Student: The target is a TetR/AcrR family transcriptional regulator from Chloroflexota, possibly just one domain of it. Where does our binder, a nanobody, sit?

Tutor: On a patch of helices and an adjoining proline-rich loop, where hydrophobic side chains lie beside charged ones. All structures and outcomes here are computed, not measured.

Student: The target sequence is MGKTSSRERRHEKNRQSILDAAQRIIVEQGPAELSMRSLAQRIDYSPSGLYEYFDSKEQILQAVCSTGHRQLTQAMRQVDERLSARDYLFEIGKVYIDFAAANPRLFPLMFAATPAEPPDAGMLSEDSSYRVLLEAIQRGIDDGVFITSEGFGLPEMAFAAWAMVHGISMLRMTMPASAPTFAAYRDEALLVVSRGLMTG

The starting nanobody is QVQLQESGGGLVQAGGSLRLSCAASGSTFNLIVMGWYRQAPGKQRELLASIGHFGLTSYADSVKDRFTISRDNAKNTVYLQINSLKPEDTAVYYCNSIVFRRKKPDPHYWGQGTQVTVSS

In silico complex, binder last:
């Protein structure tokens, strides 16, 4: 098996470097400022060199969004798994909201597909934040911390938790003058979810 | 624990159709991804279609123009409509559910299977 895997690694590293630069343009200037030309100029590529990796701005945007989902998921997975199921769920919720707050131009873009995909798209991948949520709630059910009832099991619990953190994240972005108030209310909102799951 | 029970198999002429059903009972609190597999004699079990709890579907290329998966969450039931059947579709068809846990591998729960036999 000669050097095929090493060549593939170098190609993927170069591709990732291009995506990192595209993401910086989006973060600094917004997605409208991203073009094949502006990206090539930013990273000192010829346009033909860039087209070896990506066919269009749209393909780059999709790849940046995929990278964003991977980054969010990896941040959530850094939360200490030794925490109780209640505290673990709380902390991954904080990470989700903090990621959204730190990425005001990228985060909405990650969810702007048309038509929108459901939260379970890609959840078979390790790089899905929804999968982390499903795993966390399943653990809480297994441990007897979260209480299921008829019509209120893992699907309903995961949707409720996701809707809370996503809603807080998007509301903070649409109401920036209220951002300090949303920061003050974040923990109480997350506790509503935890209490609801613990009560059944 | 969840129990999965397939039904709707049988003998059918080539070109015909069947609708397979899989009813889940017991501990149905964690039905997230449901799927259909088949296994012909001497072959490996093959994933045909899957469906998430929001209705997102996925199909193997070999069947995506002929097979349709659907689910009724209120009944804890998943269906596979299998059209334009060929003798090559003869197999035992299995219903499946995946449970997502942090520790790998993800557990899979299987039904008993239902035989589909397609005659020429």
């Amino acid at each position: 098996m000669g050097k095929t895997s090493s060549r593939e690694r170098r190609h993927e590293k170069n591709r990732q470097s291009i995506l990192d630069a595209a993401q910086r343009i989006i973060v600094e200037q917004g997605p409208a400022e991203l073009s094949m030309r502006s990206l090539a100029q930013r990273i000192d590529y010829s346009p033909s060199g860039l087209y070896e990796y990506f066919d269009s701005k749209e393909q780059i945007l999709q790849a940046v969004c995929s990278t964003g989902h991977r980054q969010l998921t990896q941040a959530m997975r850094q939360v200490d798994e030794r925490l109780s199921a209640r505290d673990y769920l709380f902390e991954i919720g904080k990470v989700y909201i903090d990621f959204a707050a730190a990425n005001p131009r990228l985060f909405p873009l990650m969810f702007a597909a048309t038509p929108a995909e459901p939260p379970d798209a890609g959840m078979l991948s390790e790089d899905s934040s929804y999968r982390v949520l499903l795993e966390a709630i399943q653990r809480g059910i297994d441990d007897g911390v979260f209480i299921t009832s008829e019509g209120f099991g893992l699907p309903e619990m995961a949707f409720a938790a996701w809707a809370m953190v996503h809603g807080i994240s998007m509301l903070r972005m649409t109401m920036p003058a209220s951002a300090p108030t949303f920061a003050a209310y974040r923990d109480e909102a997350l506790l509503v979810v935890s209490r609801g799951l613990m009560t059944g | 624990q969840v129990q999965l029970q397939e039904s709707g198999g049988g003998l059918v002429q080539a070109g015909g159709s069947l609708r397979l059903s899989c009813a889940a009972s017991g501990s149905t609190f964690n039905l997230i991804v449901m799927g259909w597999y088949r296994q012909a004699p001497g072959k490996q079990r093959e994933l045909l279609a899957s469906i998430g709890h929001f209705g997102l579907t996925s199909y193997a290329d070999s069947v995506k123009d002929r097979f349709t998966i659907s689910r009724d969450n209120a009944k804890n039931t998943v269906y596979l409509q299998i059209n334009s059947l060929k003798p090559e579709d003869t197999a035992v068809y299995y219903c499946n559910s995946i449970v997502f846990r942090r520790k790998k591998p993800d557990p899979h729960y299987w039904g008993q299977g239902t035989q589909v036999t397609v005659s020429s």

Tutor: Numbering is sequential along each chain, without an antibody scheme. Residues we discuss from 115 upward are the target's, and lower numbers are the binder's. Each mutant is made from, and compared with, the best design so far, the incumbent.

Student: Take F29S/S58G. In CDR1, Phe29 rests against the target's Ile141 and Thr148 and shares a backbone hydrogen bond with Leu154. Ser58 in CDR2 has no lasting contact. What's the predicted effect on binding?

Tutor: Positive, and greatly so, making this the incumbent. Ser29 only grazes Pro155, and Gly58 brushes Glu117 and Pro119. The binder resettles, with Ile32 reaching Leu124 and Phe54 trading Pro118 and Pro119 for Met123 and Trp162. Shedding bulk may allow a better hydrophobic fit, though neither swap can take the credit alone.

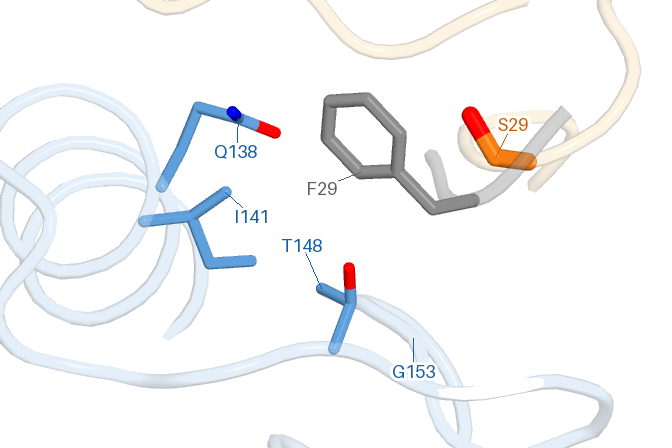
F29S near the target's Gln138, Ile141, Thr148 and Gly153, with the old side chain gray, the new one orange and target residues blue. These views use one predicted model apiece and draw its polar contacts as dashes; the text goes by what most predictions agree on, which may be fewer bonds.

Student: Asn30 hydrogen-bonds to Gln138 and leans on Leu154. In CDR3, Lys104 hydrogen-bonds to the Leu124 backbone and lies along Glu126 and the like-charged Arg131. Does N30G/K104E compromise predicted recognition?

Tutor: Yes, recognition is compromised, so the incumbent stays. Neither new residue holds a contact. Glycine has no side chain to offer Gln138, and glutamate cannot replace lysine as a hydrogen-bond donor; either loss could matter.

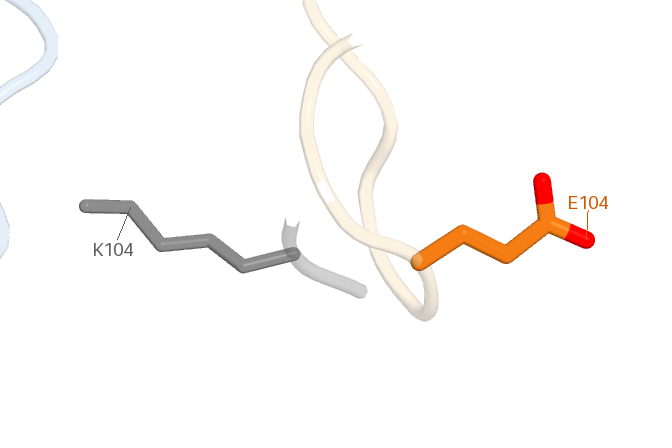
K104E, with the old binder laid onto the new pose and no target residue close enough to draw.

Student: Leu31 skims Pro155, while Phe54 nestles among Met123, Tyr130, Phe159 and Trp162. Is modelled binding diminished in L31I/F54Y?

Tutor: No, it is about level, and the incumbent is kept. Both new residues retain the old partners. Tyrosine preserves the aromatic ring, which probably suits this largely aromatic cluster, with no evident benefit from its hydroxyl.

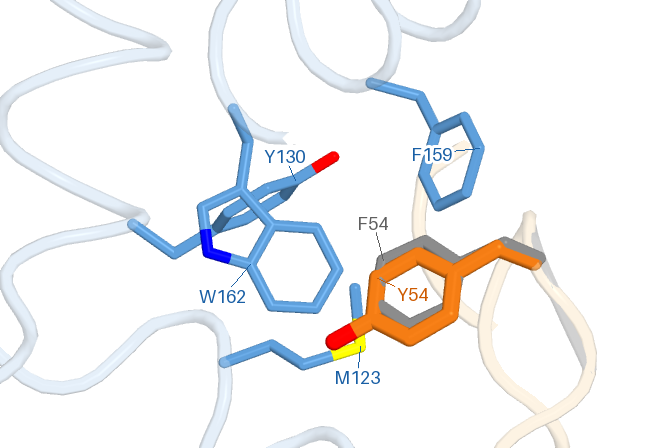
F54Y with the target's Met123, Tyr130, Phe159 and Trp162.

Student: Val33 contacts Met123 and Leu124, and Gly52 just reaches Met123. Is V33I/G52P predicted to weaken or strengthen the association?

Tutor: It strengthens it and becomes the incumbent. Ile33 keeps Met123, while Pro52 fits against Pro119 and Met123. The binder's His53 switches its hydrogen bond from Tyr130 to Glu156, framework Leu47 meets Pro118, and Ile98 moves from Leu124 to Ala121. Proline plausibly adds nonpolar surface and stiffens CDR2, but Ile33 may contribute too.

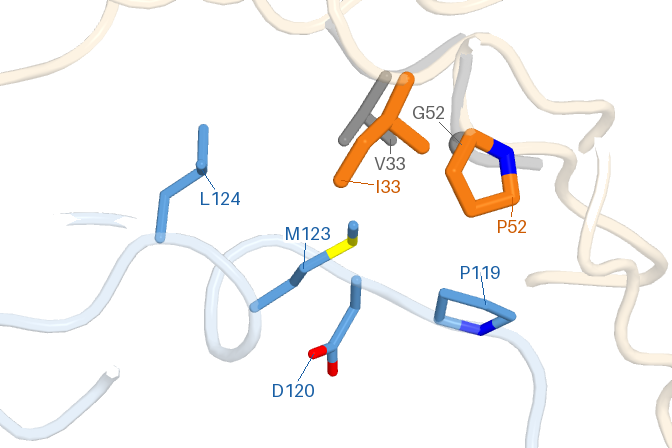
V33I/G52P beside the target's Pro119, Asp120, Met123 and Leu124.

Student: Ser29 grazes Pro155, and Ile32 sits against Leu134 and Pro155. Does computed binding rise after S29H/I32P?

Tutor: No, it falls steeply. His29 still grazes Pro155, while Pro32 keeps Leu134, loses Pro155 and makes a backbone hydrogen bond to Tyr130. The binder shifts, breaking the Ile33 contact with Met123 and the Ser50 hydrogen bond to the Pro119 backbone. Proline may distort CDR1, although histidine isn't cleared.

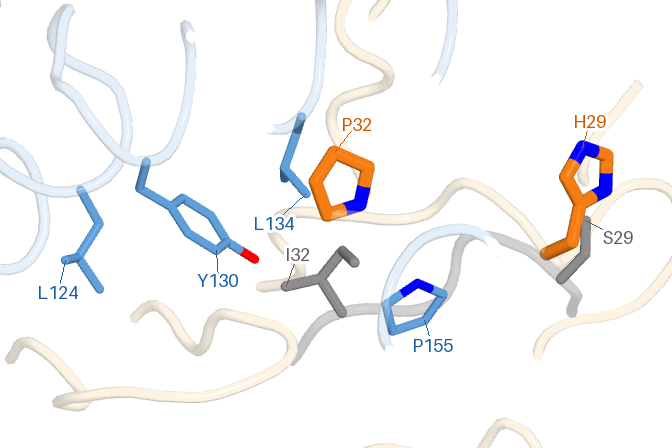
S29H/I32P with the target's Leu124, Tyr130, Leu134 and Pro155.

Student: S29T/P52D changes that lightly engaged serine and the proline lying against Pro119 and Met123. I'll propose that it would impair predicted recognition. True?

Tutor: True, and severely. Thr29 brushes Gly153, Leu154 and Pro155, while Asp52 retains only Met123. His53 also loses its bond to Glu156, returning to Tyr130. A charge on this nonpolar patch is the likelier culprit.

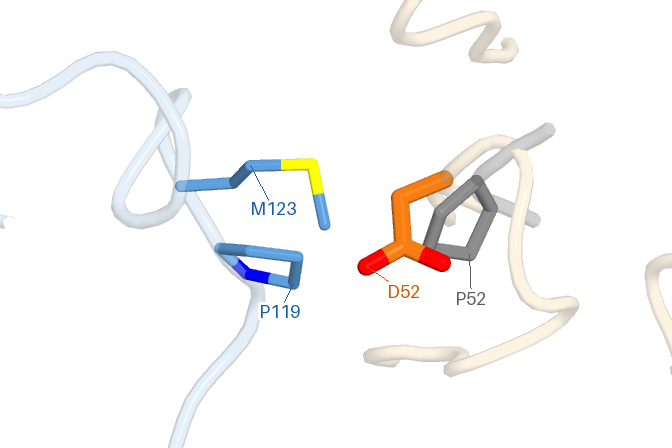
P52D beside the target's Pro119 and Met123.

Student: Asn30 holds Gln138 and Leu154, and Phe100 in CDR3 spans Arg131, Leu134, Glu135, Gln138 and Leu154. What's the predicted effect of N30R/F100P?

Tutor: Negative, by a wide margin. Arg30 finds no stable partner, Pro100 keeps only Arg131 and Leu134, and the binder changes position. Proline probably cannot cover the helical surface that the phenyl ring does, and the Asn30 hydrogen bond is gone as well.

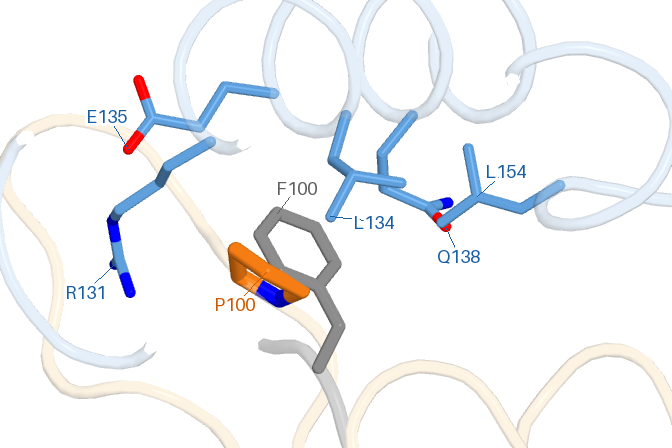
F100P with the target's Arg131, Leu134, Glu135, Gln138 and Leu154.

Student: In the incumbent, Phe54 meets Tyr130 and Phe159, while Tyr59 lightly touches Ala116 and Pro118. Does F54L/Y59P compromise recognition in the model?

Tutor: Yes, badly. Leu54 keeps Phe159 but loses Tyr130, Pro59 is disengaged, and Ser50 lets go of Pro119. Since tyrosine is tolerated at 54, an aromatic ring may matter there, but proline could also disturb the strand around 59.

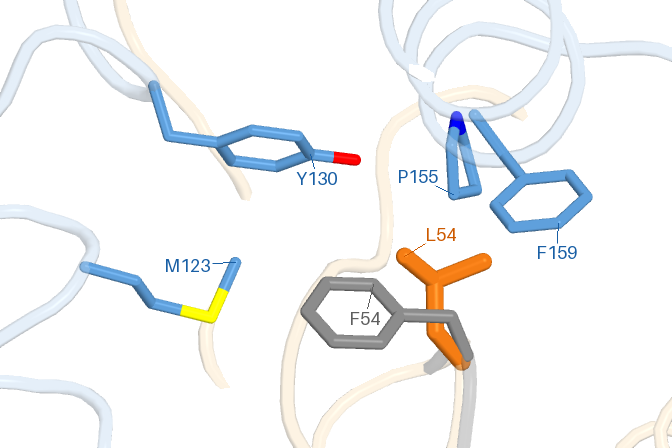
F54L with the target's Met123, Tyr130, Pro155 and Phe159.

Student: Arg102 forms a salt bridge with Asp142, lies along Gln138 and Arg139, and hydrogen-bonds through its backbone to Arg131. Asp106 forms a salt bridge with Arg131. Is predicted binding diminished in R102D/D106E?

Tutor: Yes, drastically. The binder can't be placed reliably, so there are no new contacts to interpret. Reversing the charge that pairs with Asp142 seems more disruptive than lengthening an acid, though that is an inference.

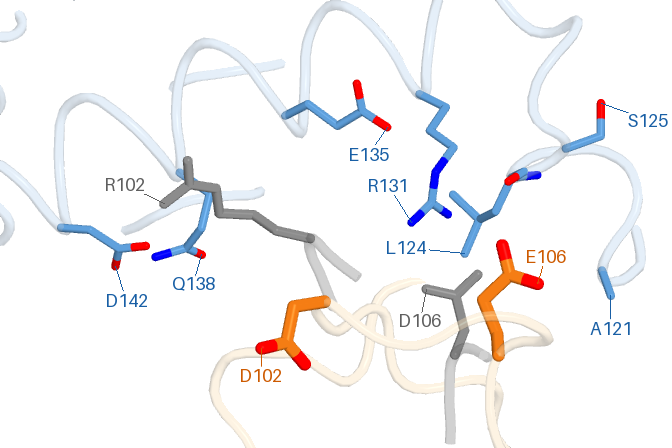
R102D/D106E laid onto the earlier design's pose, with target residues including Arg131, Glu135, Gln138 and Asp142.

Student: Gly58 skims Glu117, Pro118 and Pro119, and Lys104 contacts Leu124, Glu126 and Arg131. Does G58W/K104Y weaken or strengthen the modelled association?

Tutor: It does neither, so the incumbent stands. Trp58 lies against Glu117 and Pro118, while Tyr104 keeps only Glu126. There is apparently room at 58, and 104 may not need a positive charge, although a gain and a loss could be cancelling.

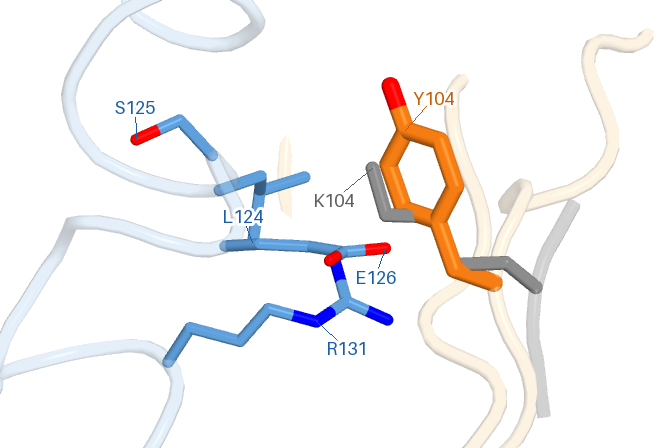
K104Y with the target's Leu124, Ser125, Glu126 and Arg131.

Student: Y59M/F100E replaces the tyrosine brushing Ala116 and Pro118 and the phenylalanine stretching from Arg131 to Leu154. Does predicted binding rise?

Tutor: No, it falls sharply, and no trustworthy arrangement of the complex emerges. Glutamate would put a charge beside Leu134, Leu154 and the acidic Glu135. That is a plausible cause, though the methionine may add to it.

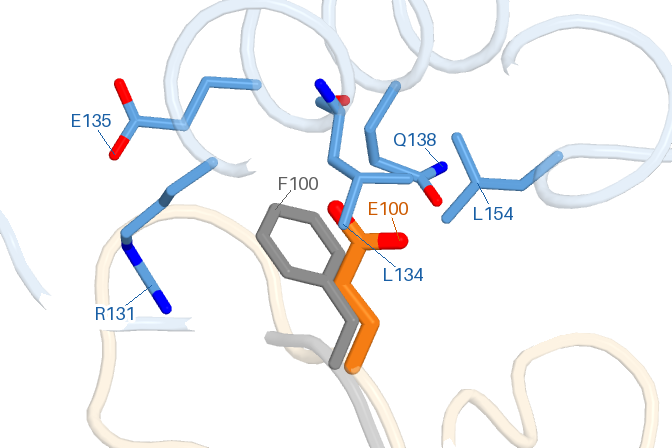
F100E laid onto the earlier design's pose, with the target's Arg131, Leu134, Glu135, Gln138 and Leu154.

Student: Arg102 pairs with Asp142, and Lys104 bonds to the Leu124 backbone beside Glu126. Suppose I say R102D/K104E would impair predicted recognition. True?

Tutor: True, heavily. Asp102 loses the salt bridge and sits near the like-charged Glu135, while Glu104 merely grazes Arg131. Both mutants carrying R102D fare very poorly, and the earlier one carrying K104E suffers less, which points toward Arg102.

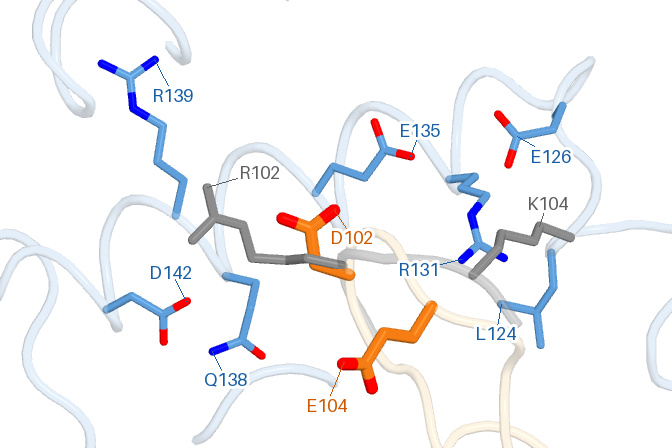
R102D/K104E with target residues including Glu126, Arg131, Glu135 and Asp142.

Student: Thr57 just reaches Pro119, and Asn30 has its contacts with Gln138 and Leu154. How does N30S/T57K affect computed binding?

Tutor: Negatively. Ser30 still hydrogen-bonds to Gln138 but loses Leu154. Lys57 has no consistent partner, and Pro52 slips off Pro119. The hydrogen bond alone may be insufficient at 30, or the cost may lie in CDR2.

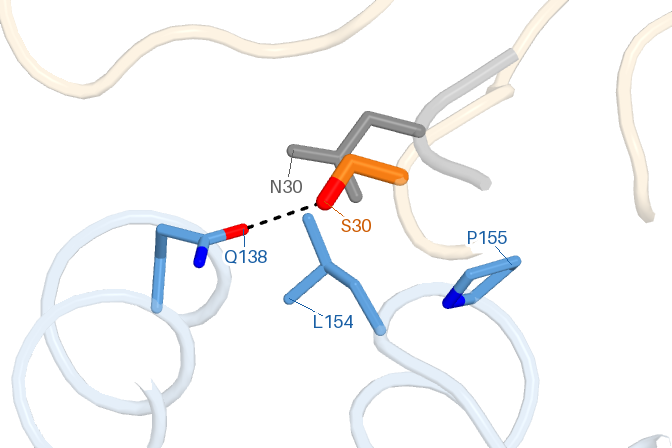
N30S with the target's Gln138, Leu154 and Pro155.

Student: Leu56 has only glancing contact with Pro119, as Tyr59 does with Ala116 and Pro118. Does L56D/Y59I compromise predicted recognition?

Tutor: Yes, it does. Asp56 and Ile59 make the same faint contacts, so these don't explain the decline. Perhaps aspartate is unwelcome near a target loop that carries Glu117 and Asp120.

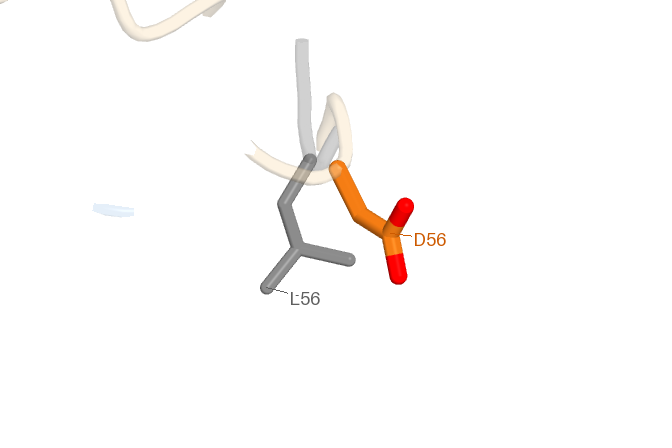
L56D, with no target residue close enough to draw.

Student: Ile32 rests on Leu134 and Pro155, with Tyr59 at the fringe by Ala116 and Pro118. Is modelled binding diminished in I32W/Y59M?

Tutor: Yes, greatly. Met59 keeps the light contacts, while Trp32 holds Leu134 and exchanges Pro155 for Tyr130. Asn30 loses Leu154, Ile33 loses Met123 and Pro52 loses Pro119. The large indole may push its neighbors out of place, though Y59M appears in another poor mutant too.

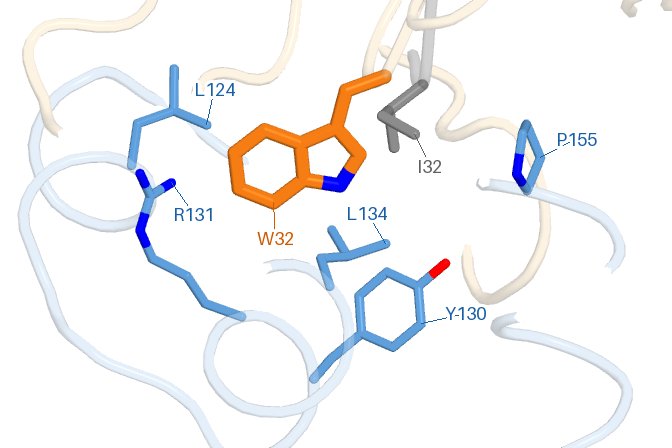
I32W with the target's Leu124, Tyr130, Arg131, Leu134 and Pro155.

Student: Ile33 touches Met123, and Ser50 sits against Pro119, hydrogen-bonding to its backbone. Is I33M/S50V expected to weaken or strengthen the association?

Tutor: It weakens it. Met33 reaches more widely, to Pro119, Met123 and Leu124. Val50 still touches Pro119 but has no hydroxyl for the hydrogen bond, and Ile98 loses Ala121. The added nonpolar contact apparently fails to cover those losses.

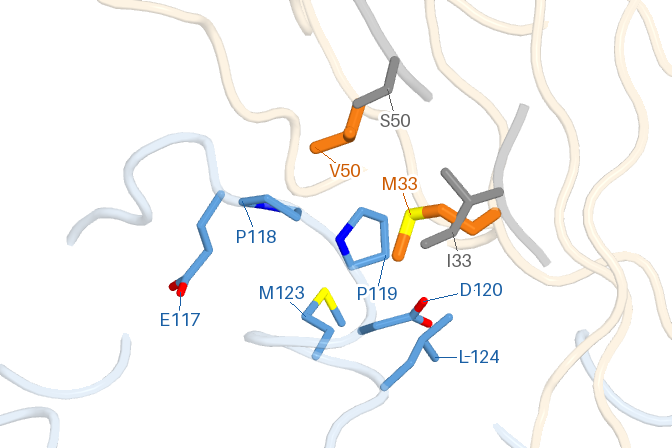
I33M/S50V with target residues including Pro119, Asp120, Met123 and Leu124.

Student: Arg101 hydrogen-bonds to Arg131 through its backbone, and Asn30 engages Gln138 and Leu154. Does predicted binding rise after N30S/R101Y?

Tutor: No, it falls. Tyr101 preserves the backbone bond, but Ser30 now only brushes Gln138 and Leu154. With both N30S mutants declining, serine may simply be too short, although that swap never appears alone.

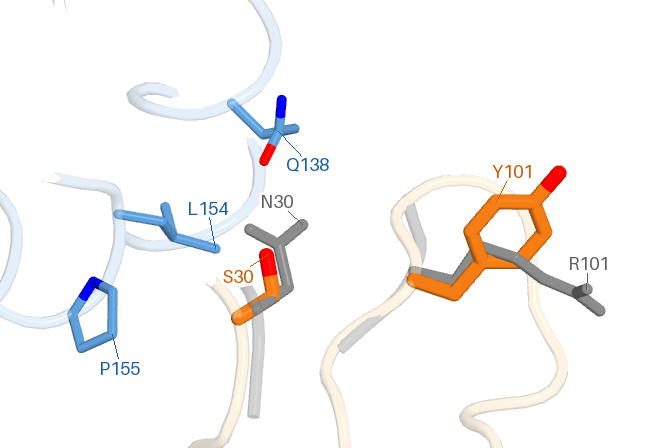
N30S/R101Y with the target's Gln138, Leu154 and Pro155.

Student: Y59L/F100I changes the tyrosine skimming Ala116 and Pro118, and the ring covering Arg131, Leu134, Glu135, Gln138 and Leu154. My claim is that it would impair predicted recognition. True?

Tutor: True, and substantially. Leu59 makes no lasting contact. Ile100 keeps Arg131, Leu134 and Leu154 and adds Leu124, but gives up Glu135 and Gln138, while Arg102 also loses Gln138. Hydrophobicity alone may not replace a broad, flat ring, with the caveat that Tyr59 changes too.

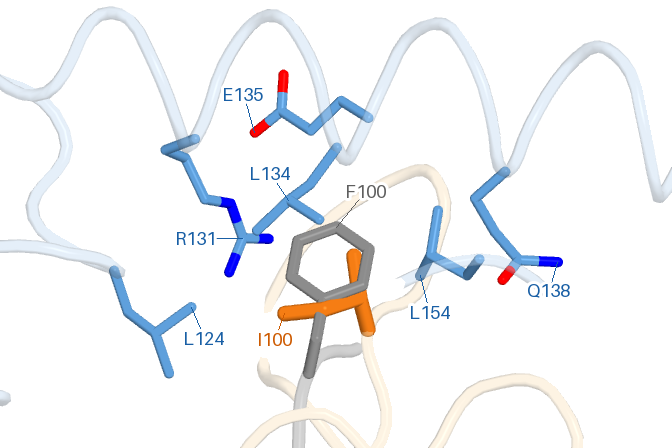
F100I with the target's Leu124, Arg131, Leu134, Glu135, Gln138 and Leu154.

Student: Which design comes out best overall?

Tutor: The one carrying F29S/S58G and V33I/G52P. It is predicted to bind far better than the start, with a confidently modelled interface.

Its sequence is QVQLQESGGGLVQAGGSLRLSCAASGSTSNLIIMGWYRQAPGKQRELLASIPHFGLTGYADSVKDRFTISRDNAKNTVYLQINSLKPEDTAVYYCNSIVFRRKKPDPHYWGQGTQVTVSS

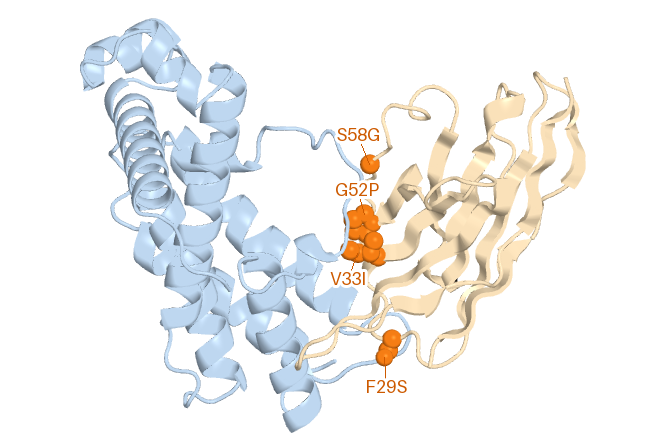
The whole final complex, with the target pale blue, the binder pale orange and side chains that differ from the start as orange spheres.

Student: So what does this target want from a binder?

Tutor: The predictions favor a snug hydrophobic center. That means Phe100 across Leu134 and Leu154, phenylalanine or tyrosine at 54 against Tyr130 and Phe159, Ile32 by Leu134 and Pro155, and Ile33 with Pro52 around Met123. Around it they favor Asn30 for Gln138, Ser50 for the Pro119 backbone and Arg102 for Asp142. The best design also pairs His53 with Glu156 and Asp106 with Arg131, and has a small residue at 29. Positions 58 and 104 look more accommodating.

The predictions argue against acids at 52, 100 and 102, proline at 32 or 100, and great bulk at 32. Tyr59 is also safer kept, since every mutant replacing it declines despite its faint contacts. Because all the swaps come in pairs, each single-position preference remains an inference.